Researcher: How does a nanobody hold a surface that mixes greasy side chains, charges and exposed backbone? Burying a polar group costs it its water, so it needs a partner in return. The target is the thiol-disulphide oxidoreductase DCC from Alphaproteobacteria, possibly just one domain of it.

Target sequence: MIQIYYDGKCGLCSKEIQHYKHIAPAGIFAWHDVATDPSPLMPLGVAQADALRRLHAKDSQDKMHIGVDAFIVIWRHLPRWHLLATFISIPGIRHVTNFAYARFADYRFKRLPHCQLS

Starting nanobody: QVQLVESGGGLVQAGGTLKLSCAASGSEYSINYMAWYRQAPGKQRELVASIYSNGKIYYADSVKGRFTISKDNAENTLYLRMNSLKPEDTAVYYCKAQEMDDYGIDSYWGQGTQVTVSS

This is the structural model for those sequences.
Amino acid sequence: MIQIYYDGKCGLCSKEIQHYKHIAPAGIFAWHDVATDPSPLMPLGVAQADALRRLHAKDSQDKMHIGVDAFIVIWRHLPRWHLLATFISIPGIRHVTNFAYARFADYRFKRLPHCQLS
Amino acid sequence: QVQLVESGGGLVQAGGTLKLSCAASGSEYSINYMAWYRQAPGKQRELVASIYSNGKIYYADSVKGRFTISKDNAENTLYLRMNSLKPEDTAVYYCKAQEMDDYGIDSYWGQGTQVTVSS
Repeated sequence: MIQIYYDGKCGLCSKEIQHYKHIAPAGIFAWHDVATDPSPLMPLGVAQADALRRLHAKDSQDKMHIGVDAFIVIWRHLPRWHLLATFISIPGIRHVTNFAYARFADYRFKRLPHCQLS
Repeated sequence: QVQLVESGGGLVQAGGTLKLSCAASGSEYSINYMAWYRQAPGKQRELVASIYSNGKIYYADSVKGRFTISKDNAENTLYLRMNSLKPEDTAVYYCKAQEMDDYGIDSYWGQGTQVTVSS
């Protein structure tokens, strides 16, 4: 089962995750709002601040993916979204997209009050 | 590839003290997390103590106040000072390290060192 660790207190992040929950096949994903309950992060060695800053996804092989790679893990299991995953996985596109996401994630992280307490 | 070598385990009487060491080598990126886990026979591996690169430290309730985790960043060596040892602390102790890059986290484990506490 694929584990998703997300910021449930971020309005934009929550909206996106709720959409994925709605369309995802049953039994593939376990969804963890680590802004509300960070306890699942302790055995993983992931600081709450890091998980709030960028999306984290642990695949079925126990590999932790961060940022754009975490989204790719989700998209590969969604109807029609797997085409987006294939496109974004192209190395040049992957690098640019991950860089852009990291800048957005940093901006968002700095502006949200709950991220500052982590 | 990060390689972890534990040392310092052994046999000690209850109430005694041991200091475990874990030397990390071969890292291409910053190690952002190191921890000690233990596994007693017939039990699941459990977190004992952890330290993050920002200095944040966590202890399991069963060892809080008795164990002290520390890290020498210059030598990339993790330590666990275990005081007031109890027979219940008998286990194989494992060092864990995590290496983070822009796309993910890789975890590495040592081979473990035996700690035996006799009454």

Modeller: The structures here are computed, and every verdict on binding is a prediction from a modelled interface, with nothing measured. Numbering is sequential along each chain, without an antibody scheme. Mutations are always in the binder.

Researcher: How does Y58->V/G104->L/I105->A affect recognition of the target?

Modeller: Predicted recognition suffers badly, and no reliable pose emerges. Binder Y58 rests on target M42, while I105 in CDR3 packs against target M64 and I66. Shrinking both may remove useful nonpolar surface, and leucine may crowd the loop. The starting design remains the current lead.

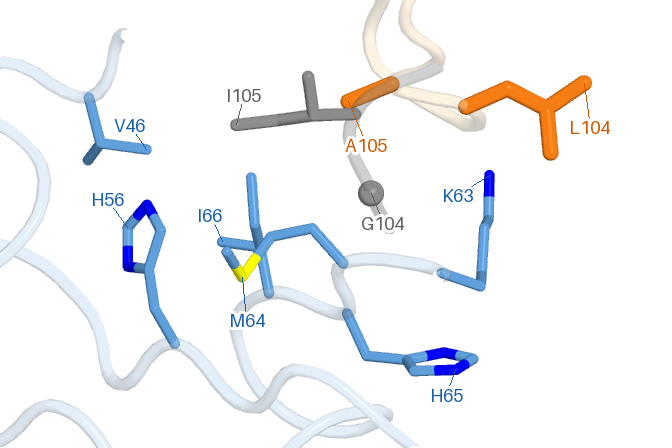
I105->A and G104->L overlaid on the earlier pose near target M64, H65 and I66, with old side chains gray, new ones orange and the target blue. Only one of the repeated predictions is pictured each time, with dashes for its possible hydrogen bonds; the discussion ignores those that don't recur across predictions.

Researcher: Is binding preserved with Y52->L/M100->N?

Modeller: No, predicted binding falls sharply, leaving the pose uncertain. The CDR2 ring of Y52 covers target G45, V46 and A47, and binder M100 touches target I66. Leucine lacks that flat face, and asparagine is a polar neighbour for isoleucine, so either could be responsible.

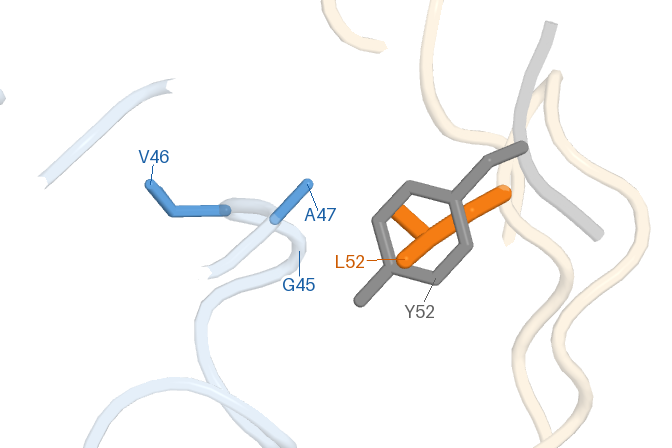
Y52->L beside target G45, V46 and A47.

Researcher: Is D101->N/G104->S a tighter or looser binder than the current lead?

Modeller: Tighter, by prediction, and it becomes the current lead. Binder residue 101 loses a faint contact with target R54 but still grazes I66. Serine 104 adds target K63 to glycine's light contacts with M64, H65 and I66. Framework Y37 loses its hydrogen bond to target P43. These changes don't explain the gain.

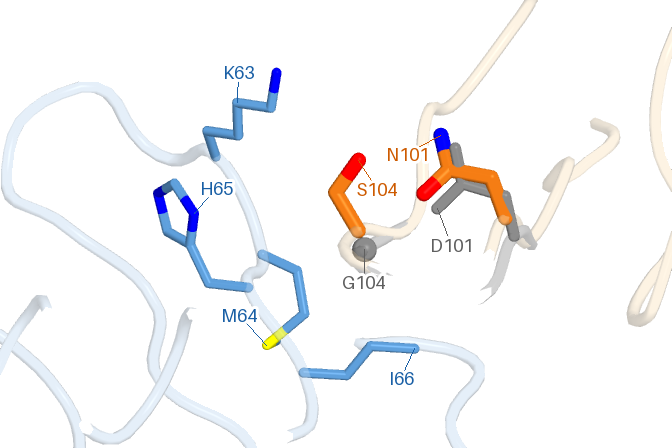
G104->S and D101->N near target K63, M64, H65 and I66.

Researcher: Would S104->W/I105->W hurt how this binder sticks?

Modeller: Yes, it's predicted to hurt severely, with no convincing placement. Besides its packing, binder I105 forms a backbone hydrogen bond with target M64, as neighbouring strands do. Two adjacent tryptophans may be too bulky for that close approach.

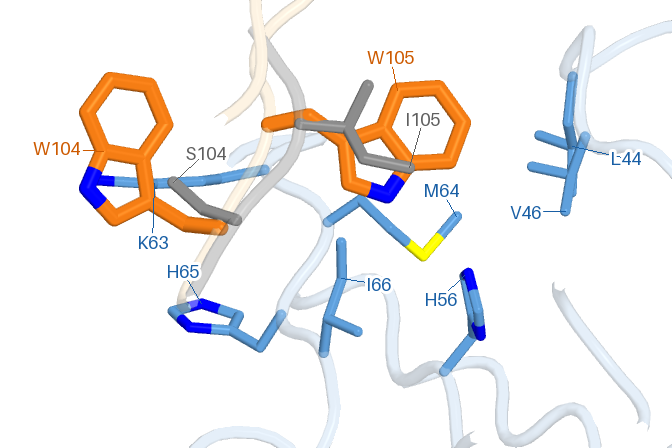
I105->W and S104->W near target H56, K63, M64 and I66.

Researcher: Could Y33->G/D106->Q cost some grip?

Modeller: Yes, the modelled grip loosens greatly and the docking is unresolved. Glycine removes the CDR1 ring lying on target G45. Glutamine removes a negative charge near target K63, a salt bridge in the starting design though only a glancing contact in the current lead.

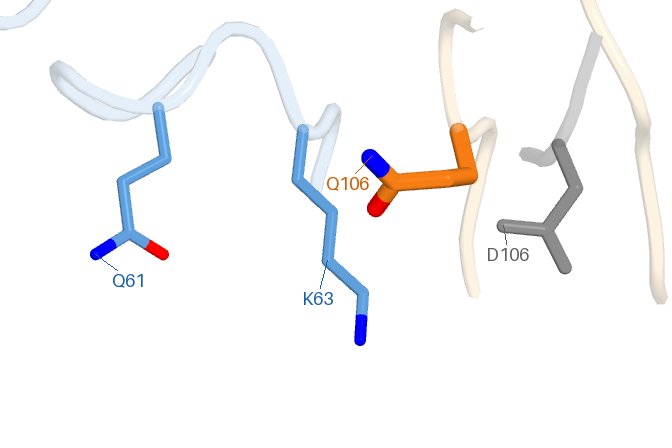
D106->Q near target Q61 and K63.

Researcher: Can I order N32->F/K96->N without worrying about losing binding?

Modeller: No, expect a steep drop, with no dependable pose. Binder N32 only brushes target D50, and K96 has no steady partner, so lost contacts explain little. An effect on the nanobody's own loop shapes is possible.

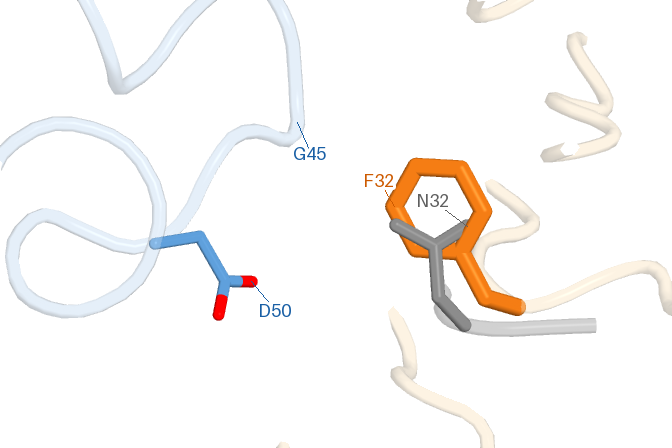
N32->F near target G45 and D50.

Researcher: What does Y58->I/S104->Y/D106->L do to recognition?

Modeller: It suffers in the prediction. Binder I58 still meets target M42, Y104 now leans on target K63, and Y37 regains its bond to target P43. Leucine 106, however, loses aspartate's light contact with K63. The missing charge or the smaller side chain at 58 may outweigh the additions.

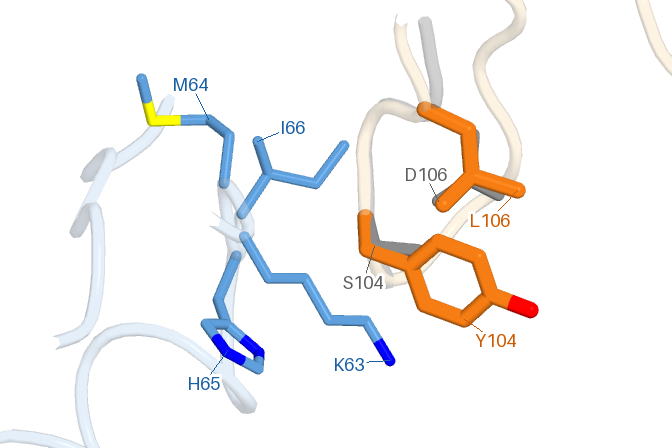
S104->Y and D106->L near target K63, M64, H65 and I66.

Researcher: Does binding survive Y33->W/Y52->D/S104->K?

Modeller: It's predicted to be far weaker, without a trustworthy pose. Both tyrosines cover the target loop around G45. Tryptophan needs more room there, aspartate puts charge against nonpolar V46 and A47, and the new lysine could repel target K63.

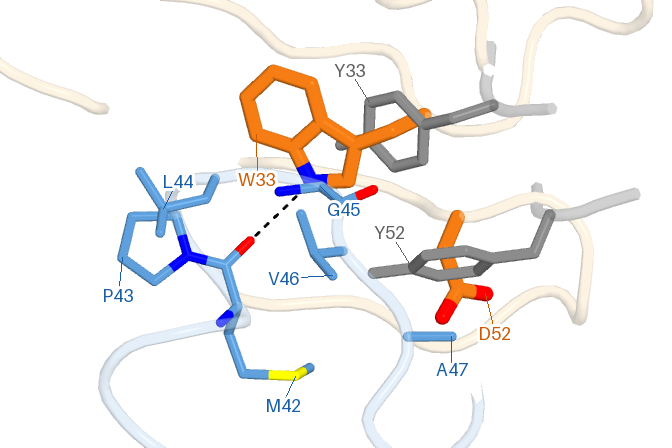
Y33->W and Y52->D near target G45, V46 and A47.

Researcher: Tighter or looser with N32->A/S104->G/D106->S?

Modeller: Much looser in the model, which cannot place it confidently. All three original residues touch the target only lightly. Glycine 104 is compatible with the starting pose, so I suspect the lost charge near target K63 or the CDR1 change, though neither is isolated.

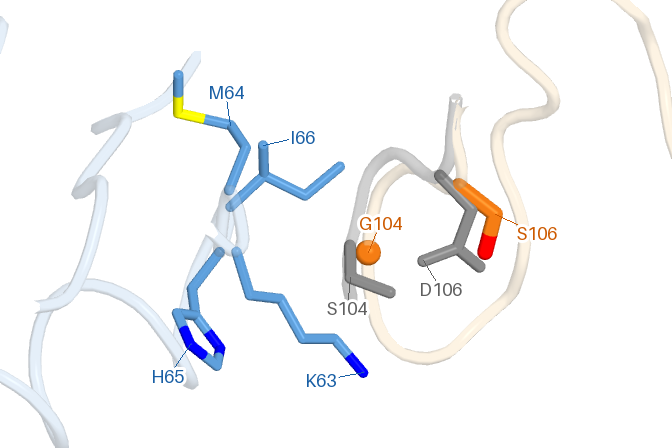
S104->G and D106->S overlaid on the earlier pose near target K63, M64, H65 and I66.

Researcher: Would K96->S/D106->S hurt?

Modeller: Yes, heavily, according to the prediction, and the pose is again unclear. The aspartate near target K63 goes, as does binder K96, which has no stable target contact but might support CDR3 from its base.

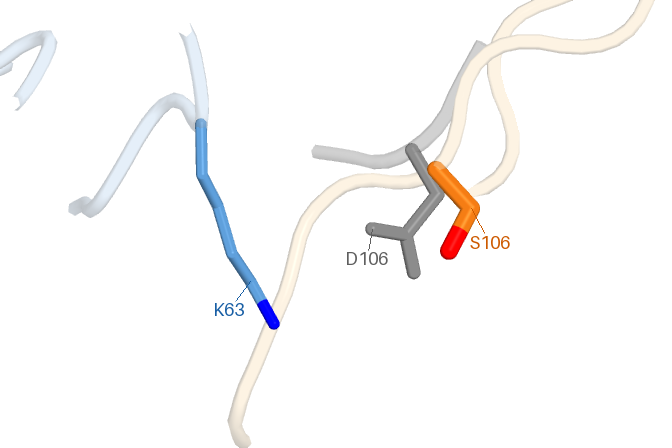
D106->S overlaid on the earlier pose beside target K63.

Researcher: Could Q98->N/I105->S loosen the grip?

Modeller: Yes, the computed grip weakens. Binder Q98 bonds to the backbone of target G45, and the shorter asparagine reaches both L44 and G45. Serine 105 keeps the backbone bond and packing with target M64 but loses I66. That missing hydrophobic contact is the likelier cost.

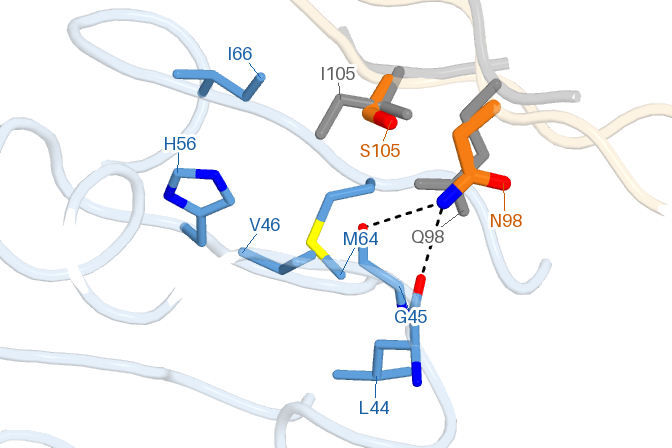
I105->S and Q98->N near target L44, G45, M64 and I66.

Researcher: Is Y103->R/S104->D/I105->V safe to order?

Modeller: No, predicted binding drops steeply and no pose is credible. Binder Y103 pairs its backbone with target I66 and packs against target V68, D69, R94 and N98. Arginine could attract D69 but repel R94, while valine shortens the side chain reaching target M64 and I66.

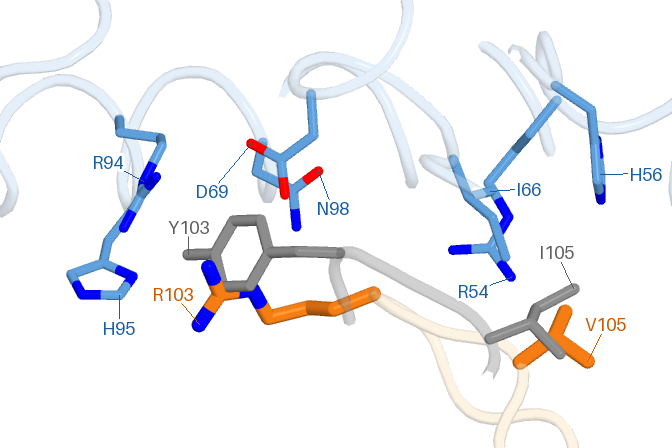
Y103->R and I105->V near target I66, D69, R94 and N98.

Researcher: How does recognition respond to E28->T/I57->T/Q98->N?

Modeller: Predicted recognition improves, making this the current lead. Positions 28 in CDR1 and 57 in CDR2 have no steady target contact before or after. Binder N98 again bonds to the backbones of target L44 and G45, where glutamine reaches only G45. That plausibly helps, although the threonines could contribute indirectly.

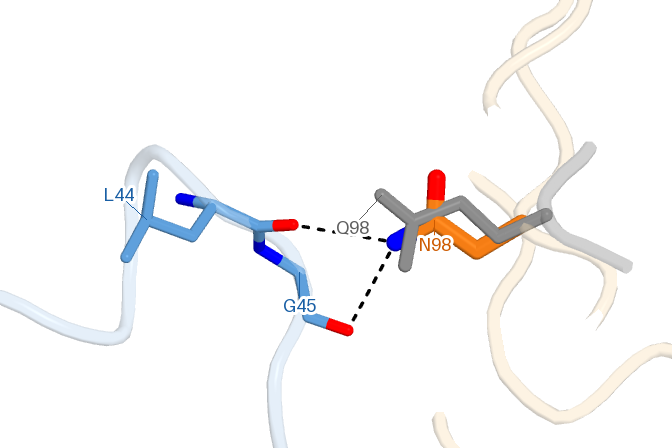
Q98->N beside target L44 and G45.

Researcher: Is binding preserved with I105->V/D106->Y?

Modeller: No, the model has it greatly reduced, with no settled pose. In the current lead, binder D106 forms a salt bridge with target K63, which tyrosine cannot replace. Valine may also fill the space by target M64 and I66 less well.

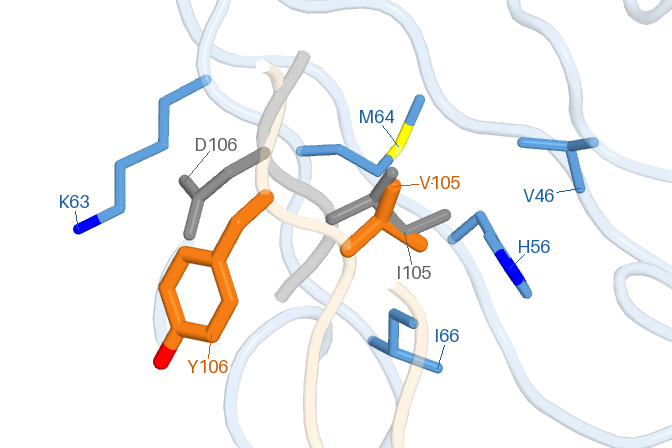
I105->V and D106->Y near target K63, M64 and I66.

Researcher: Is Y33->H/Y52->R/Y103->I tighter or looser?

Modeller: Far looser, as predicted, and its position is uncertain. Two tyrosines covering the target's G45 loop give way to more polar residues. Isoleucine 103 lacks both the ring lying against target R94 and N98 and a hydroxyl to bond with target H95.

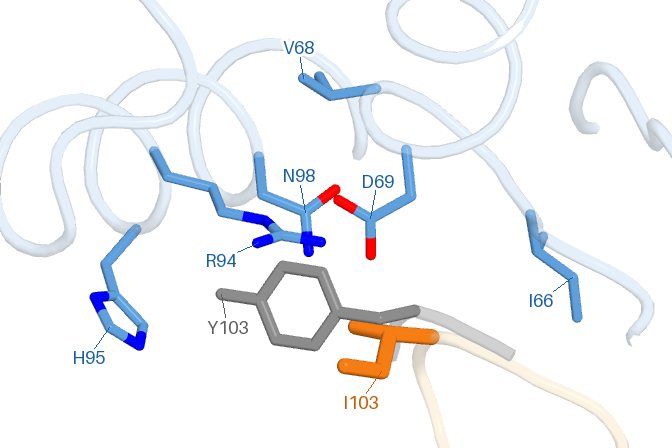
Y103->I near target D69, R94, H95 and N98.

Researcher: Would Y52->N/K96->S hurt its hold?

Modeller: Yes, a large loss is predicted, with no reliable docking. Asparagine offers little to cover target G45, V46 and A47, and binder K96 now skims target P43 and L44. Both positions recur in poor rounds, but always alongside other mutations.

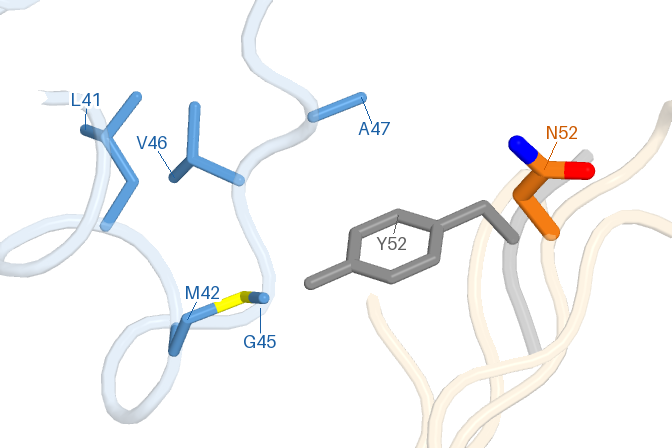
Y52->N beside target G45, V46 and A47.

Researcher: Could Y103->F/S104->Y cost any grip?

Modeller: No, the predicted grip stays about the same, and the current lead stands. Phenylalanine keeps the backbone bond to target I66 and the packing on target D69, R94 and N98. It loses V68 and packs against H95 instead of bonding to it. Tyrosine 104 likewise trades serine's hydrogen bond to target K63 for packing. Both hydrogen bonds appear dispensable, at least in this combination.

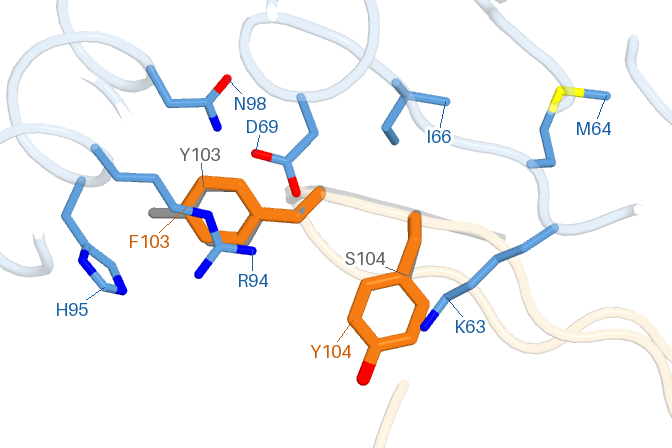
Y103->F and S104->Y near target K63, I66, R94, H95 and N98.

Researcher: Which design is best overall?

Modeller: The one carrying E28->T/I57->T/Q98->N/D101->N/G104->S. Its predicted binding is far better than the starting design's, with moderate confidence in the interface.

Final sequence: QVQLVESGGGLVQAGGTLKLSCAASGSTYSINYMAWYRQAPGKQRELVASIYSNGKTYYADSVKGRFTISKDNAENTLYLRMNSLKPEDTAVYYCKANEMNDYSIDSYWGQGTQVTVSS

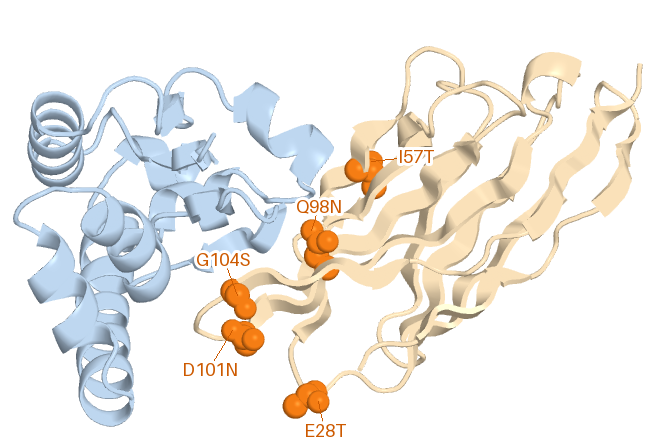
The final complex, with the target pale blue, the binder pale orange and side chains that differ from the start as orange spheres.

Researcher: So what does this target want from a binder?

Modeller: The predictions favor a CDR3 that pairs its backbone with target M64 and I66. On the binder, that goes with an aromatic ring at 103, isoleucine at 105 and methionine at 100 for packing, and aspartate at 106 facing target K63. Position 104 accepts serine, or tyrosine alongside F103.

Across the target's M42 to A47 stretch, they favor binder tyrosines at 33, 52 and 58, L47 against M42, and a short amide at 98 bonding to exposed backbone.

Avoid shrinking I105, stripping those rings, placing charge against the nonpolar loop, or replacing D106. Binder N32 and K96 deserve caution despite their sparse contacts. Since every round combines mutations, each single-position preference remains an inference.